A nanobody against an Alteromonadales acetyltransferase

The binder covers a patch of this acetyltransferase where the end of a helix and the following loop lie beside several beta strands. The surface mixes acidic, basic and aromatic side chains. All structures and binding outcomes here are computer predictions, with nothing measured in a laboratory.

Target sequence: MEIRQASLDELLAVLTQIPEMQQLNDVAALQARIGERPYLALVAYRQQQPVACKLGYEWDQHTFYSWLGGVLPEQRKSGLAQRLLEQQQLWARQHGYQTMRVKSMNRYPNMLRLLINNGYQIVDYEHRGSPDNAKIYFAKSL

Starting nanobody sequence: QVQLVESGGGLVQAGGSLRLSCAASGSLTSISRSGWYRQAPGKQRELVAAIFSRGGIKYADSVKGRFTLSRDNAKNTVYLQMNSLKPEDTAVYYCNVDDFRDYWGQGTQVTVSS

Predicted starting complex, target first:
Amino acid sequence: MEIRQASLDELLAVLTQIPEMQQLNDVAALQARIGERPYLALVAYRQQQPVACKLGYEWDQHTFYSWLGGVLPEQRKSGLAQRLLEQQQLWARQHGYQTMRVKSMNRYPNMLRLLINNGYQIVDYEHRGSPDNAKIYFAKSL
Amino acid sequence: QVQLVESGGGLVQAGGSLRLSCAASGSLTSISRSGWYRQAPGKQRELVAAIFSRGGIKYADSVKGRFTLSRDNAKNTVYLQMNSLKPEDTAVYYCNVDDFRDYWGQGTQVTVSS
Repeated sequence: MEIRQASLDELLAVLTQIPEMQQLNDVAALQARIGERPYLALVAYRQQQPVACKLGYEWDQHTFYSWLGGVLPEQRKSGLAQRLLEQQQLWARQHGYQTMRVKSMNRYPNMLRLLINNGYQIVDYEHRGSPDNAKIYFAKSL
Repeated sequence: QVQLVESGGGLVQAGGSLRLSCAASGSLTSISRSGWYRQAPGKQRELVAAIFSRGGIKYADSVKGRFTLSRDNAKNTVYLQMNSLKPEDTAVYYCNVDDFRDYWGQGTQVTVSS
């Protein structure tokens, strides 16, 4: 299993196979969101097949934002999400960022557990009509 | 509670100019990105121009050289100066501010007649 920096095209090829993330299928939309900001696209490979990804970009000069990611269903519970999180945090620290930011929702309980277990703190909660639609805002000092 | 108030849209002849402004009410803490998107009927919403926290600006290729984005941080306001307008610029223009929470205006119509 290998994790490496990848293109947005390679990342999107994995992301569109993740059921929870199929709403984004356009590289141009990803690039438009990121703009010219520094970003990190990570893809995990198993036997040269892409099986997981994680994408983040610079929020401001001190903060890195973890935007998108996931693990293919058949590859879950293998520690890939944890490894991707660790690699992203390492890269962000090495590039001078002091804080990570992440958003999640109650409908993604595995992501919530991953964040809490890795020292992320809930810093805001946005009510959006139901508990499942609420946005949960996380931050961590690096 | 943050609200974005857009102004400056309207009807203009081709070759003309409009200036859009978007003022934020409420408390913004750490703005990563501010700018404008547009959506023409039957098309997907697209980026027009955005300014990022370090001052970098990105324009859509279709508007480079004609549109200028600027920001007044003291007033929490972004401006889009639109010059040399073309009929294909006709769309609803939406202000967007990303301050961890993602805020959108209700949109302002820009119509460019030939």

Residues are numbered sequentially along each chain, without an antibody numbering scheme. Every mutation is in the binder, and each variant is built on and compared with the best design so far, called the incumbent.

What happens with p.Ser30Thr and p.Ser53Gly together? In CDR1, Ser30 hydrogen-bonds to target Trp59 and Asp60; in CDR2, Ser53 bonds to the Trp59 backbone and rests against Asp60. The modelled interaction gets much weaker. Thr30 keeps its backbone bond to Trp59 but only rests against Asp60, while Gly53 makes no lasting contact. Glycine may loosen the loop, though the two effects cannot be separated.

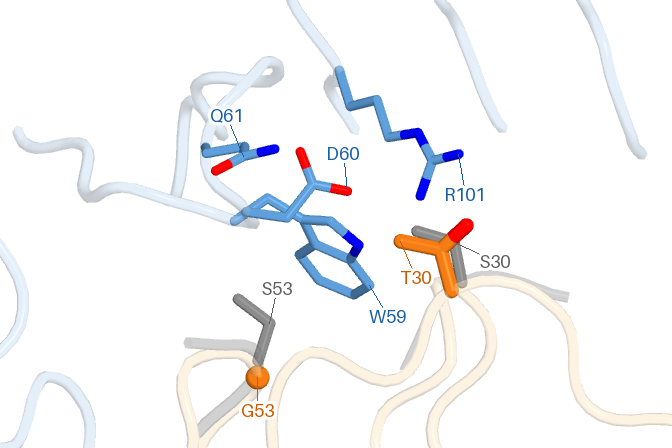
The p.Ser30Thr and p.Ser53Gly mutations near target Trp59, Asp60 and Gln61, with old side chains gray, new ones orange and target residues blue. Throughout, dashed lines are the polar contacts of just the one model drawn; the description keeps to bonds found in a majority of the models.

How does p.Lys58Asn fare, given that this CDR2 lysine only grazes target Ala32? It is expected to enhance affinity and becomes the incumbent. Asn58 brushes target Ala32 and Gly35, too little to explain the gain. Removing a positive charge near the target's arginines may help.

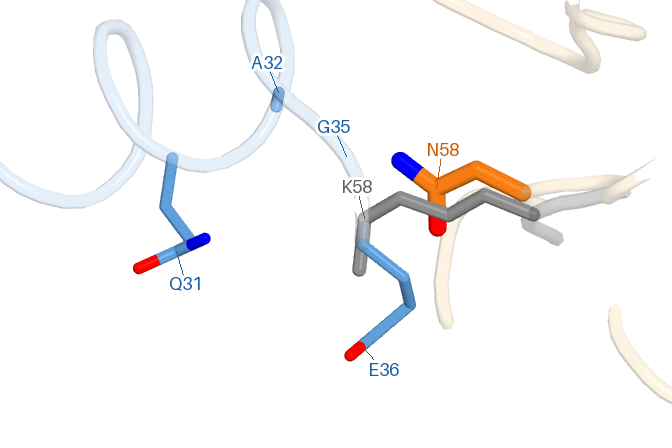
The p.Lys58Asn mutation beside target Ala32 and Gly35.

What about p.Arg33Tyr in CDR1, where the binder's arginine sits close to the like charge of target Arg33? The variant comes out behind in the prediction. Tyr33 removes that pairing but finds no stable contact, so the ring may simply be a poor fit.

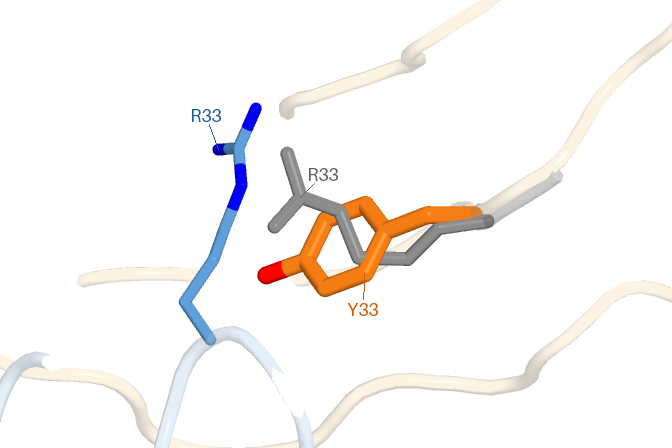
The p.Arg33Tyr mutation opposite target Arg33.

What does p.Phe52Met do in CDR2, where the phenylalanine lies against target Gly35 and Arg37? It is predicted to be harmful. Met52 keeps only the Arg37 contact, and a flexible chain probably covers this loop less well than a flat ring.

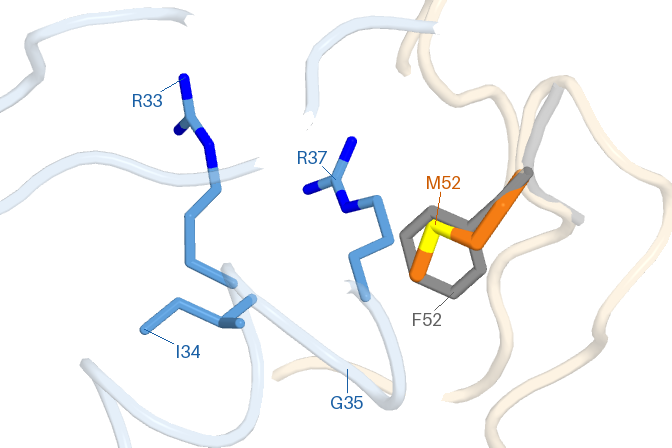
The p.Phe52Met mutation near target Gly35 and Arg37.

How do p.Phe52Tyr and p.Asn58Asp fare together? Phe52 rests on target Gly35 and Arg37, while Asn58 grazes Ala32 and Gly35. Predicted affinity is about unchanged, and the incumbent stays. Tyr52 lies against target Glu36 and Arg37. Asp58 hydrogen-bonds to the Glu36 backbone but also approaches its negative charge, so gains and costs may cancel.

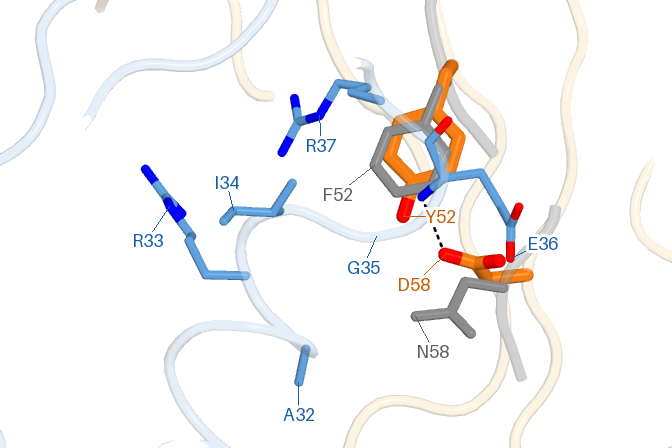
The p.Phe52Tyr and p.Asn58Asp mutations along target Ala32 to Arg37.

What follows from p.Ser53Tyr, replacing a small residue that rests against target Asp60? The modelled interaction gets weaker. Tyr53 reaches both Asp60 and Gln61 of the target, but binder Arg54 loses its own contact with Gln61. The large ring seems to crowd its neighbor.

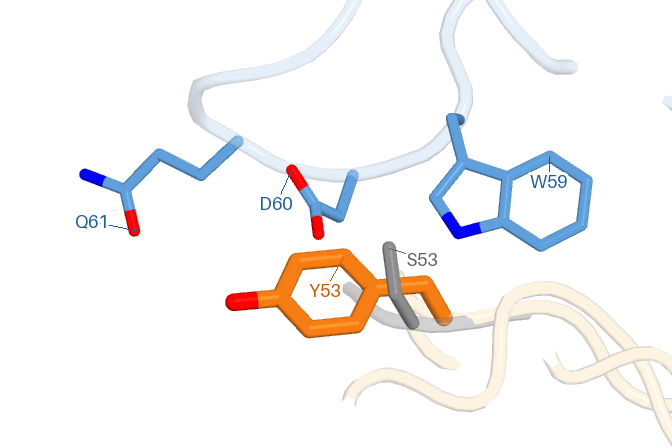
The p.Ser53Tyr mutation beside target Asp60 and Gln61.

What if p.Phe52Tyr is paired with p.Phe100Trp? Phe52 covers target Gly35 and Arg37. Phe100, in CDR3, nestles among target Trp59, Tyr65, Arg101, Val102, Lys103 and Tyr137, with a backbone hydrogen bond to Lys103. The pair is expected to reduce affinity. Tyr52 touches only Arg37, and Trp100 keeps the backbone bond but lies against just Arg101 and Val123. Either loss of packing could contribute.

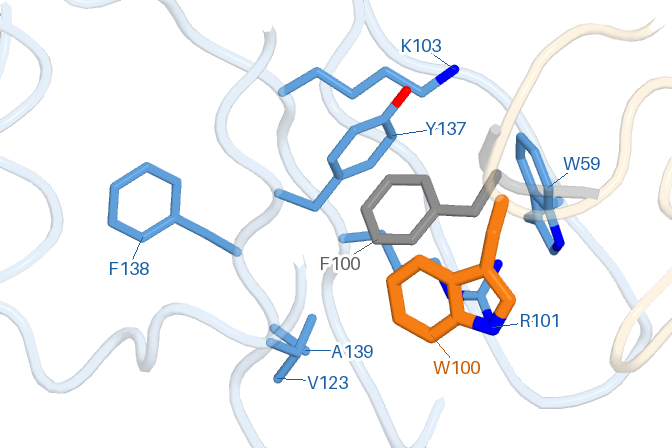
The p.Phe100Trp mutation among target residues including Trp59, Arg101, Lys103 and Val123.

What does p.Phe100Trp do alone, in that same pocket between target Trp59 and Tyr137? It comes out behind in the prediction. Trp100 retains only target Arg101 and the backbone bond to Lys103. The larger indole probably cannot settle where the phenyl ring fits.

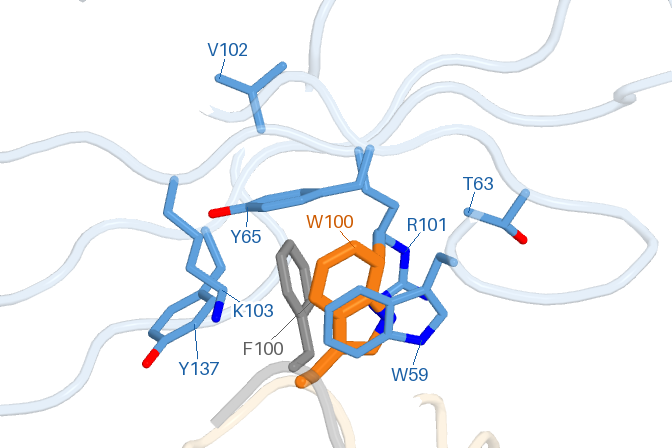
The p.Phe100Trp mutation with target Trp59, Tyr65, Arg101, Lys103 and Tyr137.

How does p.Arg33Glu combine with p.Phe52Tyr? Binder Arg33 faces target Arg33, and Phe52 lies on the nearby Gly35 and Arg37. The pair is predicted to be very harmful. No reliable binding arrangement emerges, so contacts cannot explain the result. Tyr52 appears in an earlier neutral pair, which casts suspicion on the glutamate without isolating it.

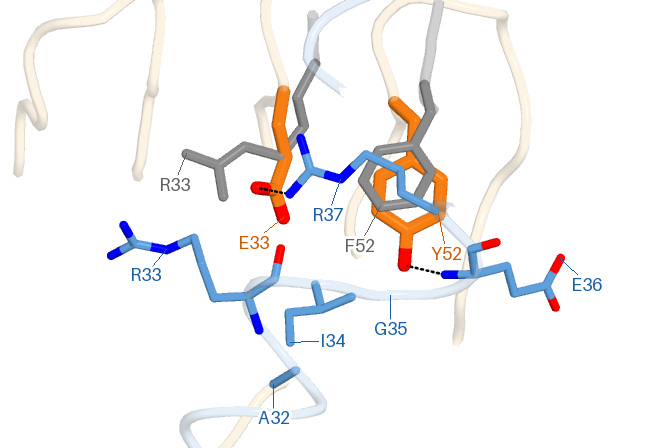
The p.Phe52Tyr and p.Arg33Glu mutations near target Arg33, Gly35 and Arg37.

What about p.Asp98Glu, lengthening a CDR3 side chain that rests on target Trp59? It is expected to reduce affinity. Glu98 gains salt bridges to target Arg33 and Arg37 and a hydrogen bond to Tyr57, yet binder Phe100 loses touch with target Trp59 and Tyr65. Disturbing that aromatic packing apparently costs more than the polar contacts return.

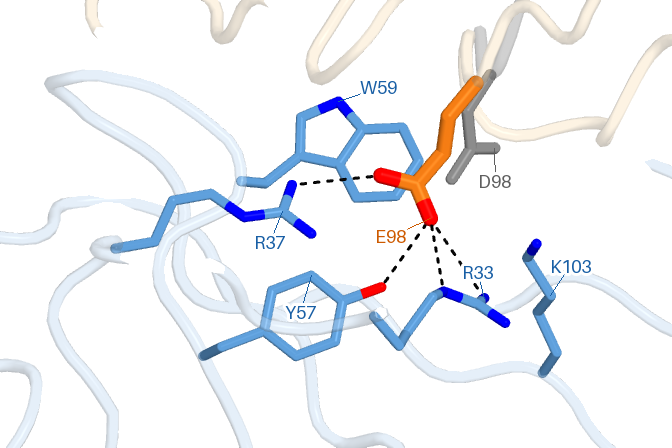
The p.Asp98Glu mutation among target Arg33, Arg37, Tyr57 and Trp59.

What is the effect of p.Arg54Leu in CDR2, where the arginine forms a salt bridge with target Glu58 and leans on Gln61? The modelled interaction gets far weaker. Leu54 hardly reaches Glu58, and binder Ser53 loses its contact with target Asp60. The charge pair probably anchors this loop.

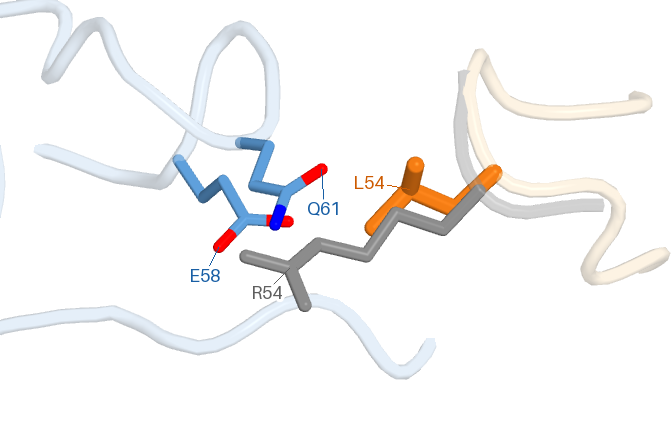
The p.Arg54Leu mutation near target Glu58 and Gln61.

And how do p.Arg54Leu and p.Asp98Glu behave together, replacing the partners of target Glu58 and Trp59 respectively? The variant comes out far behind in the prediction, with no trustworthy placement on the target. That is consistent with the cost of each mutation alone.

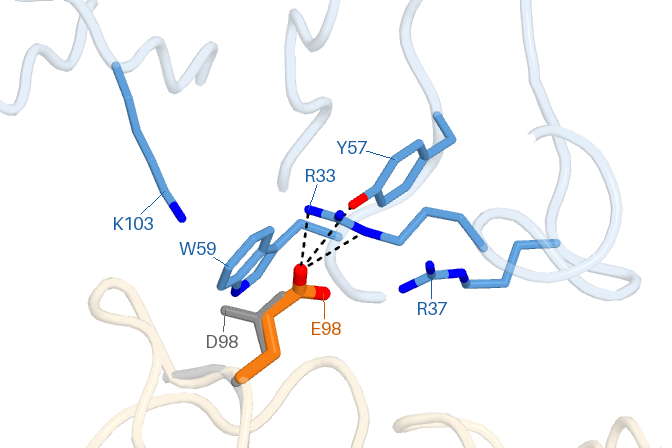
The p.Asp98Glu mutation with target Arg33, Arg37, Trp59 and Lys103.

What does p.Phe52Glu bring, putting an acid where the ring meets target Gly35 and Arg37? It is expected to reduce affinity sharply. Glu52 hydrogen-bonds to the target's Glu36 backbone and touches Arg37, but the binder shifts and its Arg54 loses target Gln61. This site seems to need a broad surface more than an opposite charge.

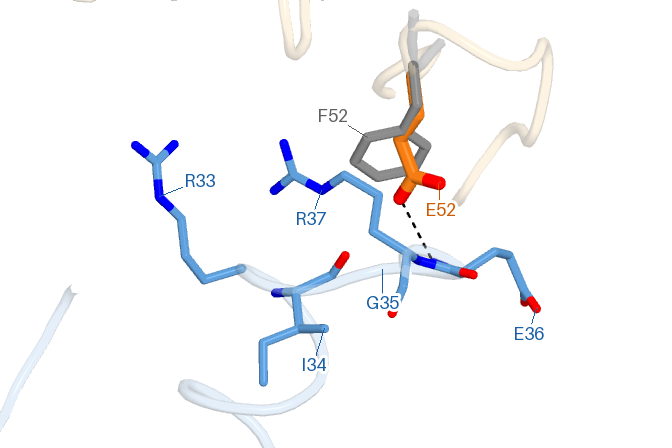
The p.Phe52Glu mutation beside target Gly35, Glu36 and Arg37.

How do p.Ser53Ala and p.Asp102Glu fare? Ser53 rests on target Asp60, while Asp102 in CDR3 has no consistent partner. The modelled interaction gets stronger, and both mutations join the incumbent. Ala53 preserves the Asp60 contact, and the longer Glu102 forms a salt bridge with target Arg33. That bridge is a plausible reason, although neither mutation is tested alone.

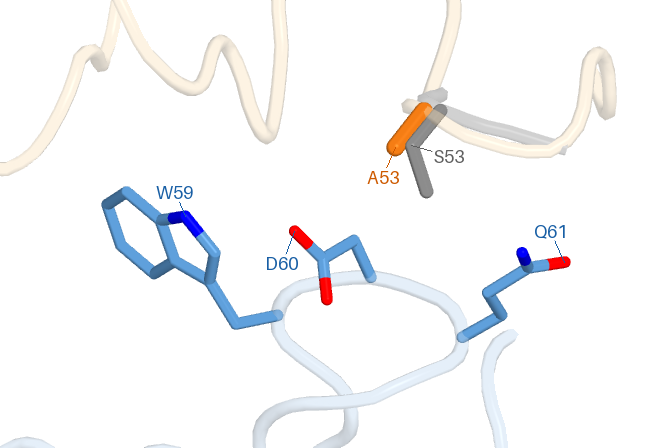
The p.Ser53Ala mutation beside target Trp59, Asp60 and Gln61.

What happens with p.Arg33Gln, now that binder Arg33 presses against the like-charged target Arg33? It is predicted to be helpful and is carried forward. Gln33 only brushes target Arg33 and Arg37. It probably relieves repulsion without the bulk of tyrosine or the negative charge of glutamate, though those were tried in an earlier incumbent.

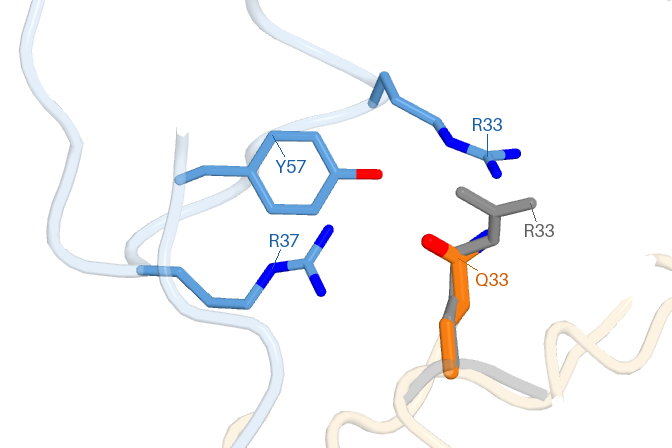
The p.Arg33Gln mutation near target Arg33, Arg37 and Tyr57.

What does p.Ser30Asn do to the position that hydrogen-bonds with target Trp59 and Asp60? It is predicted to be harmless but no real improvement, so the incumbent stays. Asn30 keeps only the backbone bond to Trp59, suggesting that the serine's other bonds are dispensable here.

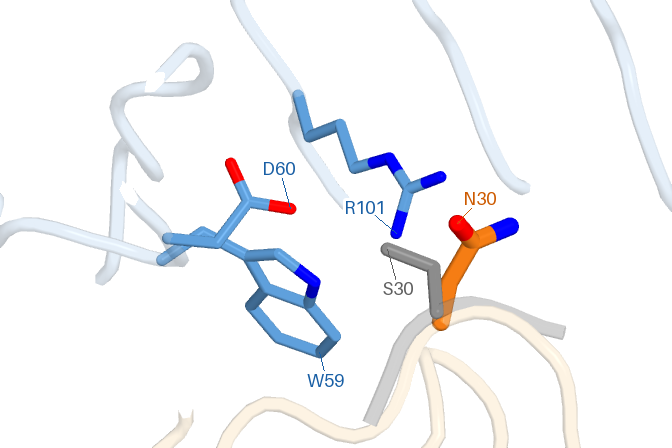
The p.Ser30Asn mutation beside target Trp59 and Asp60.

The best design overall carries p.Arg33Gln, p.Ser53Ala, p.Lys58Asn and p.Asp102Glu. It comes out far ahead of the starting nanobody in the prediction, with a confidently modelled interface.

Final sequence: QVQLVESGGGLVQAGGSLRLSCAASGSLTSISQSGWYRQAPGKQRELVAAIFARGGINYADSVKGRFTLSRDNAKNTVYLQMNSLKPEDTAVYYCNVDDFREYWGQGTQVTVSS

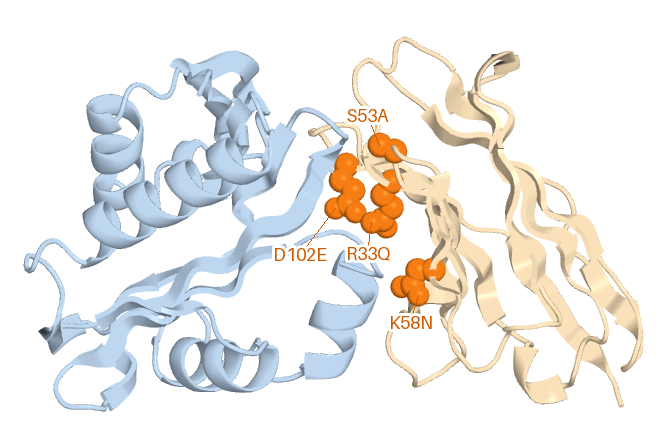
The final complex, with the target pale blue, the binder pale orange and the changed side chains as orange spheres.

What does this target want from a binder? The predictions favor Phe100 in the pocket lined by target Trp59, Tyr65 and Tyr137, an aromatic ring at binder position 52 over target Gly35 and Arg37, and Arg54 paired with target Glu58. Binder Ser30 and Ser32 bond to target Trp59, and binder Arg101 pairs with target Asp124, although Ser32 and Arg101 are never varied.

Around these contacts, the predictions favor a small side chain at binder position 53, neutral amides at 33 and 58, and acids of the appropriate length: Asp98 and Glu102 both reach target Arg33 in the final model. They disfavor extra bulk at 53 or 100, lengthening Asp98, giving up the ring at 52 or the arginine at 54, and setting a positive charge against target Arg33.